# Nanobody swaps against a MarR family regulator

The target is a MarR family transcriptional regulator from Ignatzschineriaceae.

Target sequence: MLLIGRLINCTILISDELEKLYATHHINRGEFDVLATLRRGGKPYELTPTELFSTLMITSGTMTNRLQQLKKKGLITRIANPQDARSLKVVLSPKGLAVIDQLIYQHVALEKTLYQLIPQETQRALEANLGDWLQGLRERNI

Starting nanobody, numbered sequentially along the chain: QVQLVESGGGLVQAGGSLRLSCAASGSDLSLYYSGWYRQAPGKQRELVAAINWYENIKYADSVKGRFTLSRDNAKNTVYLQMNSLKPEDTAVYYCNVIDGKSYWGQGTQVTVSS

Structure prediction before any mutation:
Amino acid sequence: MLLIGRLINCTILISDELEKLYATHHINRGEFDVLATLRRGGKPYELTPTELFSTLMITSGTMTNRLQQLKKKGLITRIANPQDARSLKVVLSPKGLAVIDQLIYQHVALEKTLYQLIPQETQRALEANLGDWLQGLRERNI
Amino acid sequence: QVQLVESGGGLVQAGGSLRLSCAASGSDLSLYYSGWYRQAPGKQRELVAAINWYENIKYADSVKGRFTLSRDNAKNTVYLQMNSLKPEDTAVYYCNVIDGKSYWGQGTQVTVSS
Repeated sequence: MLLIGRLINCTILISDELEKLYATHHINRGEFDVLATLRRGGKPYELTPTELFSTLMITSGTMTNRLQQLKKKGLITRIANPQDARSLKVVLSPKGLAVIDQLIYQHVALEKTLYQLIPQETQRALEANLGDWLQGLRERNI
Repeated sequence: QVQLVESGGGLVQAGGSLRLSCAASGSDLSLYYSGWYRQAPGKQRELVAAINWYENIKYADSVKGRFTLSRDNAKNTVYLQMNSLKPEDTAVYYCNVIDGKSYWGQGTQVTVSS
């Protein structure tokens, strides 16, 4: 059947478009995910590294690398954690906030162009059917 | 202000089942990370199961295949179905939500007798 192949190819094509967008701001998907996570939490746009890698469901080693790169790019800073002197909170810098706000706007616009490739009725049906499939996969612990 | 109300703990014999519930207010669980941690006496708090806004679910290796996490977005509630319970599962279970910071429930005791 072509179903699995089509799902994989849609994922690849969509991911390629998103990576092109992230690259215009000199970041990758993993770095975007960190910035977006901090932004979504609202002011003051801060989380501990543990909260970040838990939320993103990645290893602490992967998170450490992403944070090092984002700090080097001036998009985040570290501040004291009053609840744990051994750890520092990660916070969006003013530059980081400006970058992620622009990227979120562009991300929404790109998604809209991708959705418009198929009729709205088809979009709703696909969302529902993918939801059912995801539930089935979870029930098998996949 | 985020509030978490846990329920469903109790005493159960080995091999039995329990279902934990965590009802949230002040946070939309469909948009954030939520899940369950546990802490046995003398041990560190450890992850049991969690779900994020992408709908990715992660389980601790020790519970995989026995525990099932689910989320009901309409009720803003996250559930932990615990099957094939073992004495090693005895702990206080805590609901956690990360919405701008970590929020924790007060904990619910699960005791599995042999």

The structures and binding effects described here come from computation, and none has been measured.

## The loops facing target E51 to M57

What does S102->G in CDR3 do to the starting design, the first baseline?

Result: Predicted binding is greatly reduced. S102 hydrogen-bonds to target E51 through both backbone and side chain, whereas the mutant has no reliable placement. Glycine removes the hydroxyl and loosens the backbone, probably undermining both bonds.

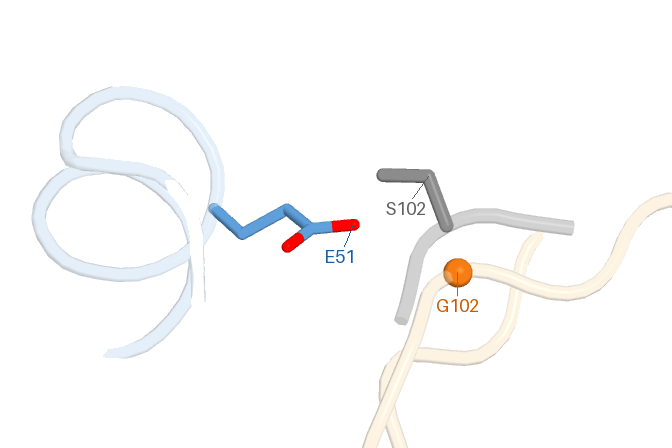
S102->G beside target E51, with the old side chain gray, the new one orange and target residues blue. Throughout, dashed lines are the polar contacts of just the one model drawn; some don't hold up in repeat predictions, and the text doesn't count them.

How does CDR2 respond to A50->M, N52->S and I57->H together?

Result: Predicted affinity falls sharply. In the baseline, A50 grazes target M57, N52 rests on M57 and hydrogen-bonds to the target's T55 backbone, and I57 lies against target R138. The mutant cannot be placed with confidence. Serine may be too short for the bond, but no swap is isolated.

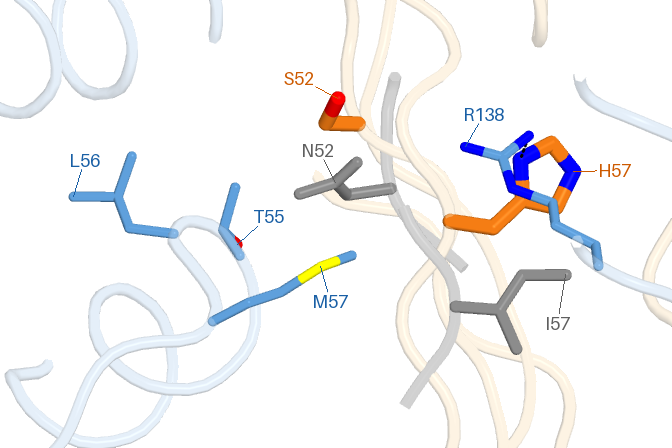
N52->S and I57->H near target T55, L56, M57 and R138.

What follows from Y33->A in CDR1?

Result: The swap is predicted to weaken binding severely, leaving the docking uncertain. The Y33 ring covers target S54, T55 and M57, a patch that a methyl group presumably cannot fill.

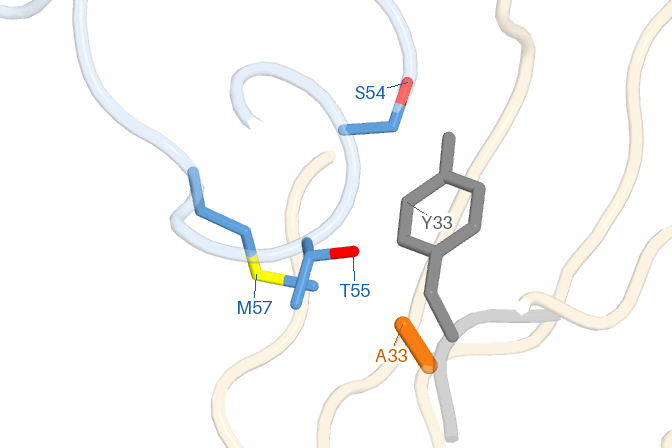
Y33->A at target S54, T55 and M57.

## Contacts from target R40 to R138

What happens when W53->Y and E55->G in CDR2 join I98->N in CDR3?

Result: Predicted binding drops steeply, and no convincing complex emerges. W53 sits against target T55 and L56, the E55 backbone hydrogen-bonds to target R138, and I98 leans on target E51. With all three changed, the cause cannot be singled out.

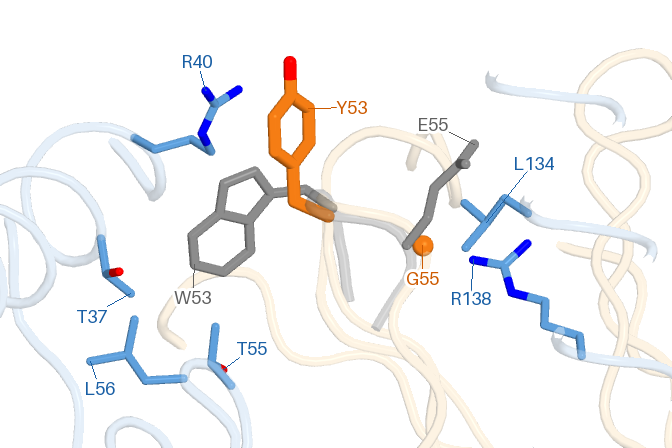
W53->Y and E55->G, laid onto the baseline pose, near target T37, R40, T55, L56 and R138.

How does Y32->E in CDR1 fare opposite target R40?

Result: Predicted affinity falls a long way, and the mutant's position is unresolved. Y32 lies against R40 and hydrogen-bonds to its backbone. Glutamate could pair with arginine in principle, but charge apparently cannot replace tyrosine's flat ring and hydroxyl.

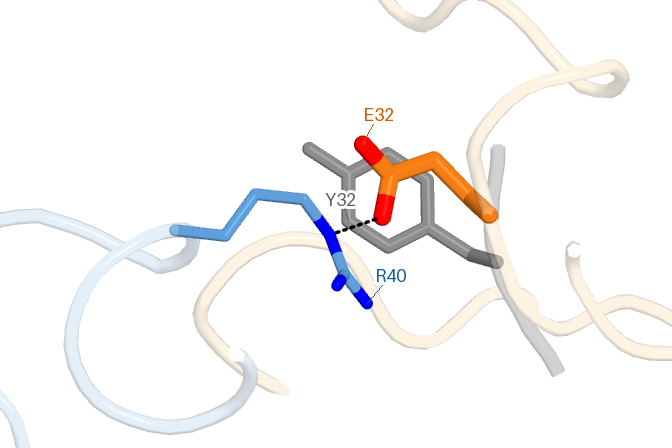
Y32->E beside target R40.

What does I98->N do alone?

Result: Predicted binding is heavily reduced, with no dependable docking. Isoleucine nestles against target E51, so a polar amide probably gives up useful nonpolar contact. This swap could by itself account for the earlier triple mutant containing it.

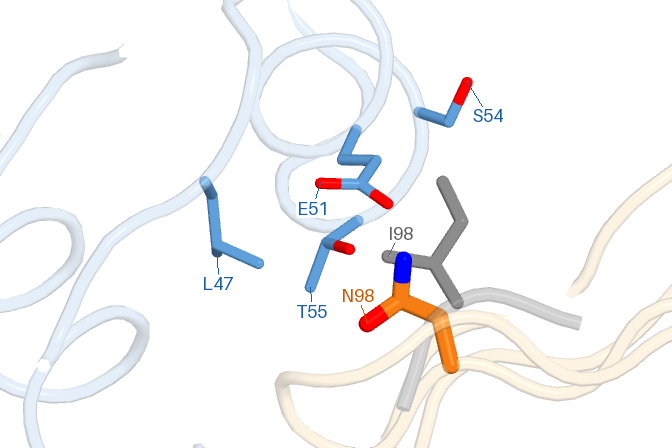
I98->N among target L47, E51, S54 and T55.

What is the combined effect of Y32->F, Y33->R and I57->T?

Result: The trio is predicted to weaken binding greatly, and its placement is unreliable. Phenylalanine lacks Y32's hydroxyl for bonding to target R40, arginine replaces the ring over target S54, T55 and M57, and threonine offers target R138 less nonpolar surface. Any of these may contribute.

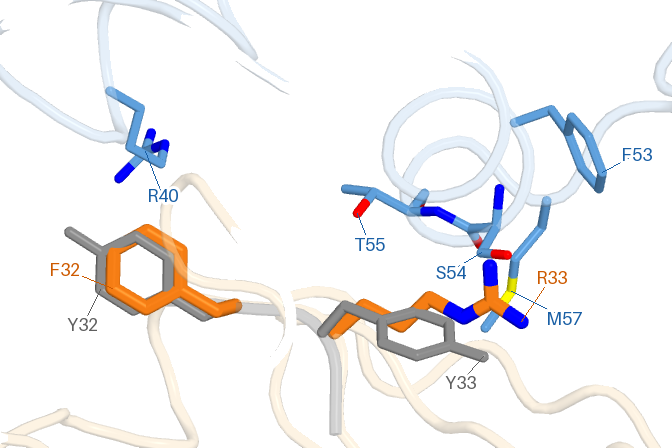
Y32->F and Y33->R, laid onto the baseline pose, near target R40, S54, T55 and M57.

## Around target M57, G41 and L47

Where does N56->L in CDR2 lead?

Result: Predicted binding is improved, and this mutant becomes the baseline. N56 brushes target M57 and R138, while leucine brushes only M57. Nearby, the binder's Y54 gains a hydrogen bond to target R29, so the benefit may come indirectly from a loop adjustment.

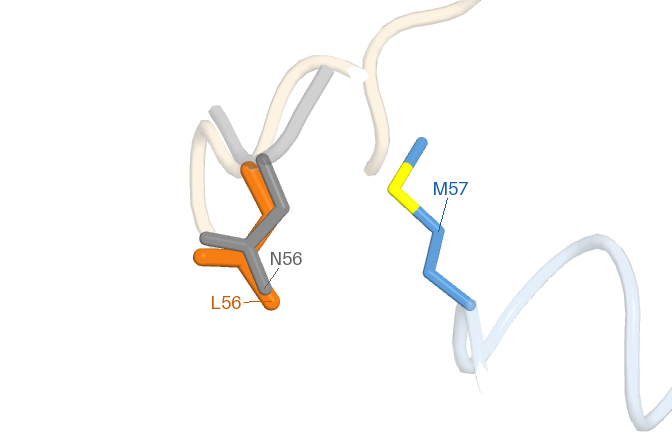
N56->L near target M57.

What about D99->A in CDR3?

Result: Predicted affinity rises, and A99 joins L56 in the baseline. Both aspartate and alanine make only glancing contact with target G41, so the contacts do not explain the gain. Shedding a charge with no target partner is one possibility.

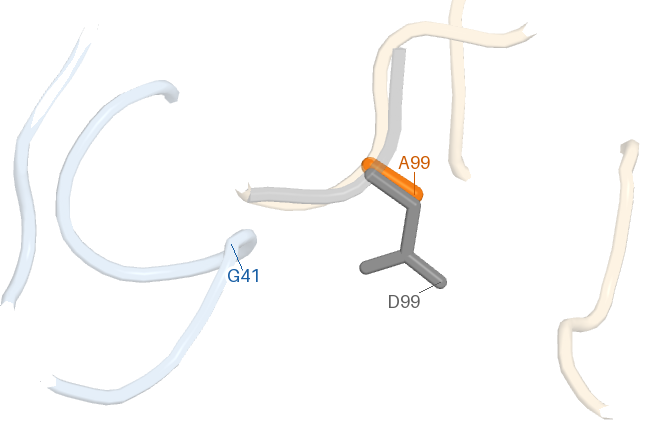
D99->A near target G41.

How do Y33->K, Y54->R and A99->D behave together?

Result: Predicted binding is much reduced, and no trustworthy arrangement appears. The mutant gives up the ring on target S54, T55 and M57, replaces the tyrosine bonded to target R29, and restores the less favored aspartate near target G41. Earlier single swaps cast suspicion on positions 33 and 99, leaving R54's effect unclear.

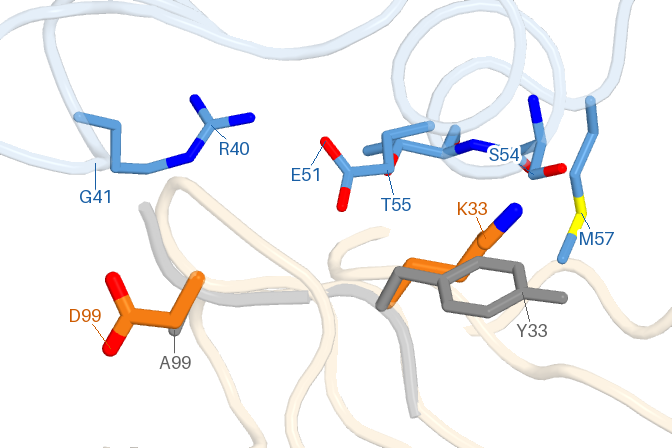
Y33->K and A99->D, laid onto the baseline pose, near target R40, G41, E51, S54, T55 and M57.

What comes of K101->R in CDR3?

Result: Predicted binding is essentially unchanged, so the baseline keeps lysine. Both side chains are positive and only skim target L47 and E51, which probably makes them interchangeable.

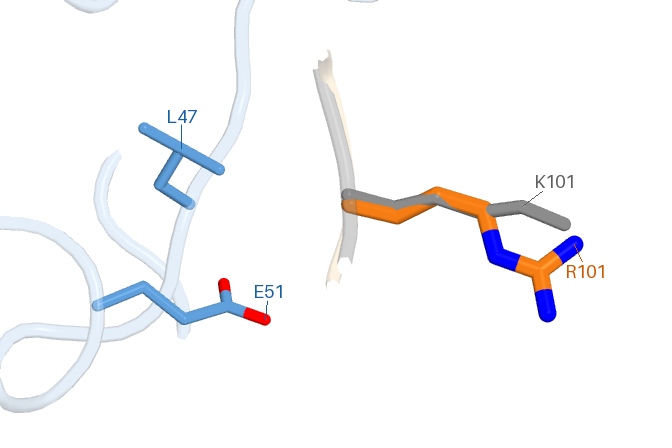
K101->R near target L47 and E51.

## CDR1 and CDR3 along target R40 to M57

How does the baseline take Y32->G, G100->I and S102->I?

Result: Predicted affinity plunges, and the binding geometry becomes uncertain. The swaps remove the ring on target R40, add bulk where G100 grazes target G41, E46 and L47, and remove the hydroxyl bonded to target E51. Positions 32 and 102 are already sensitive, so this says little about position 100.

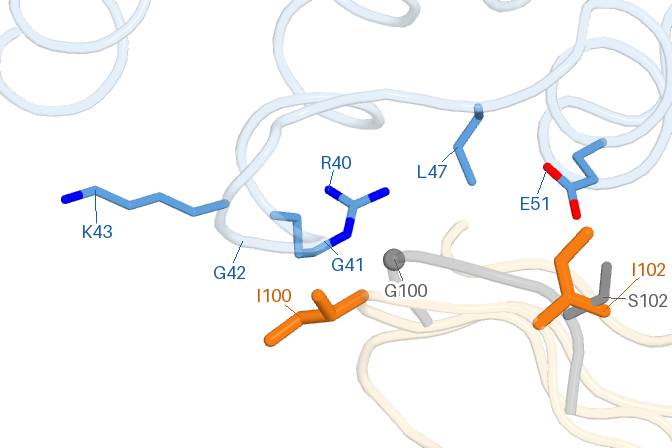
G100->I and S102->I, laid onto the baseline pose, near target R40, G41, L47 and E51.

What does Y33->I do at target S54, T55 and M57?

Result: It is predicted to weaken binding sharply, without a credible docked structure. Isoleucine is larger than alanine yet also fails to replace Y33, suggesting that this patch needs tyrosine's broad ring or reach rather than just a nonpolar group.

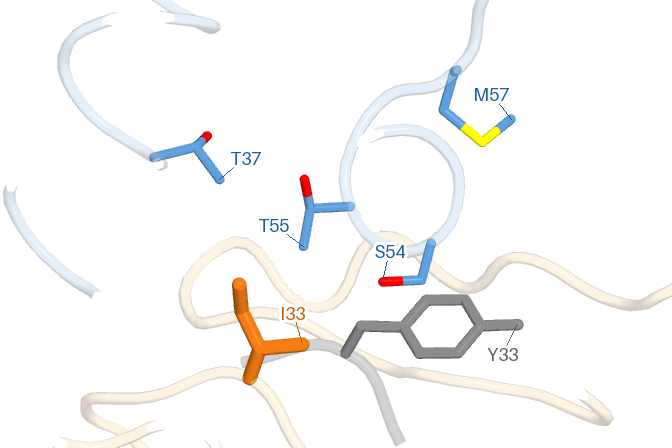
Y33->I near target T37, S54, T55 and M57.

How does I98->L compare with the baseline?

Result: Predicted binding is reduced. Leucine still rests on target E51, but the binder loses two hydrogen bonds, from the S102 backbone to E51 and from Y54 to target R29. Given the larger loss with asparagine, both nonpolar character and isoleucine's particular branching seem to matter.

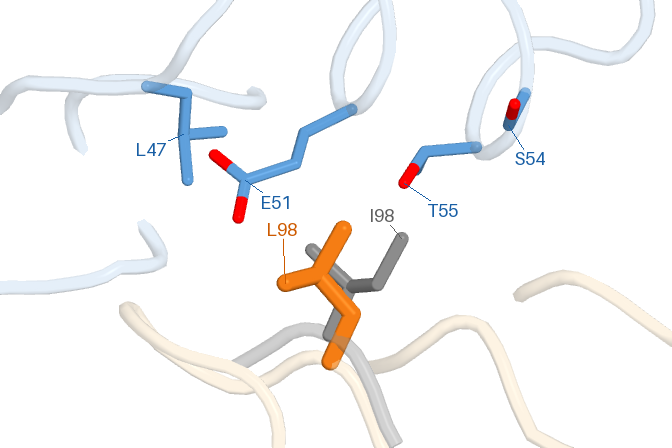
I98->L among target L47, E51, S54 and T55.

What results from Y32->S, Y33->N and N52->A?

Result: Predicted affinity falls drastically, with no well-defined complex. Smaller residues replace the rings on target R40 and on target S54, T55 and M57, along with the amide bonded to the T55 backbone. Their separate costs are unknown.

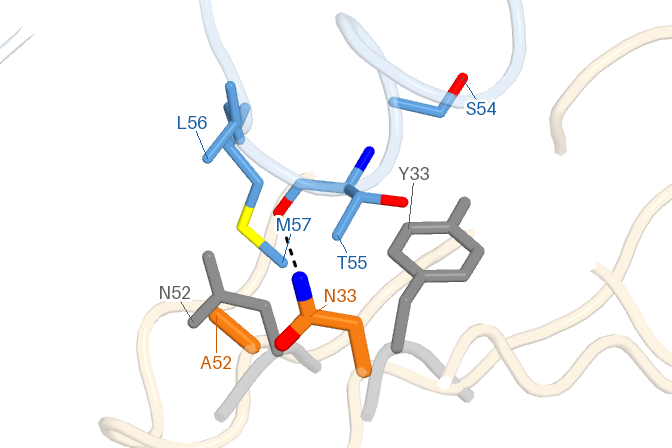
Y33->N and N52->A near target S54, T55, L56 and M57.

## CDR2 between target R29 and M57

What do W53->F, Y54->R and K101->R do together?

Result: The combination is predicted to strengthen binding, and all three swaps enter the baseline. F53 keeps tryptophan's contacts with target R40, T55 and L56, and R101 still skims target L47 and E51. R54 trades the hydrogen bond to target R29 for a salt bridge with target D33, although it sits near R29's like charge.

The bridge is a plausible source of the gain, and K101->R alone is neutral, but neither CDR2 swap is isolated. R54's presence here also suggests that the earlier mutant carrying it suffers from its other swaps.

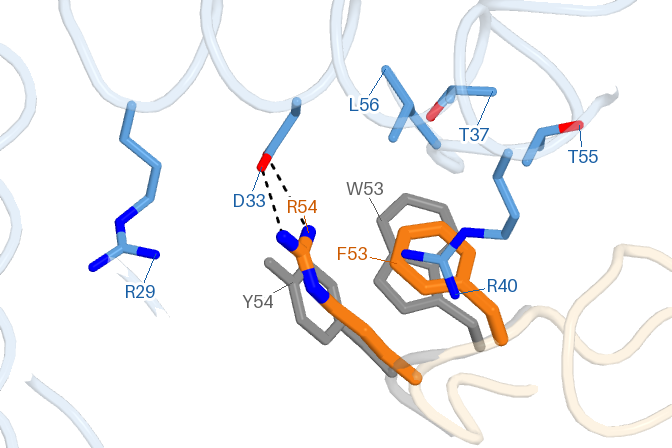
W53->F and Y54->R near target R29, D33, T37, R40, T55 and L56.

What is the effect of I51->F in CDR2?

Result: Predicted affinity falls, and the baseline keeps isoleucine. I51 grazes target M57, while phenylalanine grazes both M57 and R138. These light contacts do not explain the loss, though the larger ring may disturb the loop's support.

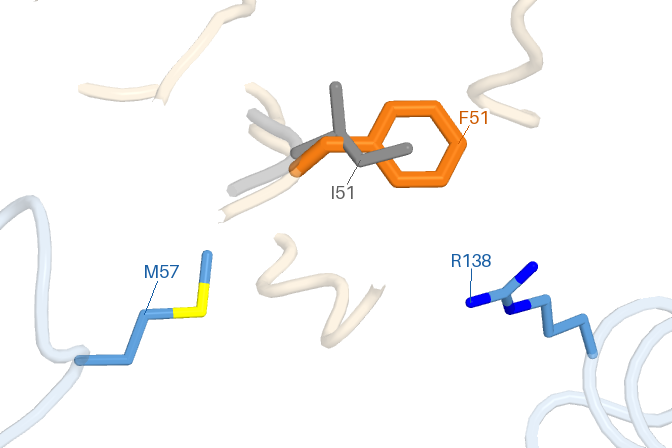
I51->F near target M57 and R138.

## What the target wants from a binder

The best design carries W53->F, Y54->R, N56->L, D99->A and K101->R. Its modelled interface is confident, and its predicted binding is greatly improved over the start.

Final sequence: QVQLVESGGGLVQAGGSLRLSCAASGSDLSLYYSGWYRQAPGKQRELVAAINFRELIKYADSVKGRFTLSRDNAKNTVYLQMNSLKPEDTAVYYCNVIAGRSYWGQGTQVTVSS

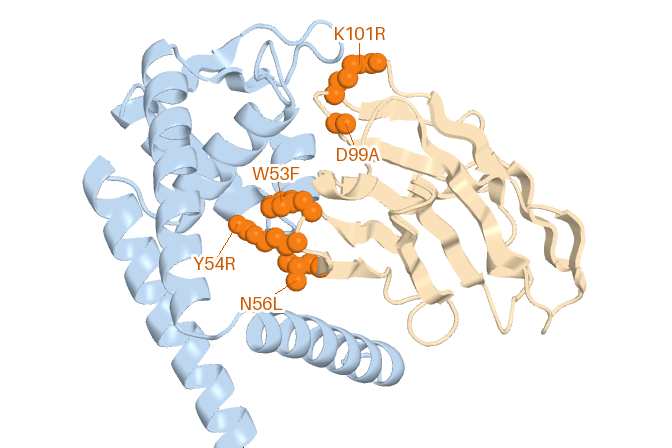
The final complex, with the target pale blue, the binder pale orange and side chains that differ from the start as orange spheres.

The predictions favor keeping tyrosine at binder position 32 against target R40, and at 33 over target S54, T55 and M57. At target E51, they favor the branched, nonpolar I98 and the small hydrogen-bonding S102. Single swaps support all four choices.

In CDR2, the favored design places an aromatic ring at 53 against target R40, T55 and L56, and a positive side chain at 54 reaching target D33. It retains N52's bond to the target's T55 backbone, E55 and I57 at target R138, and K58 against target M57. The evidence is weaker here, since these positions are changed only in groups or, for K58, not at all.

At the margins, the predictions favor leucine at 56 and alanine at 99, and accept lysine or arginine at 101. They argue against replacing either CDR1 tyrosine with a nonaromatic residue, reshaping I98 or making it polar, removing the S102 hydroxyl, and putting phenylalanine at 51.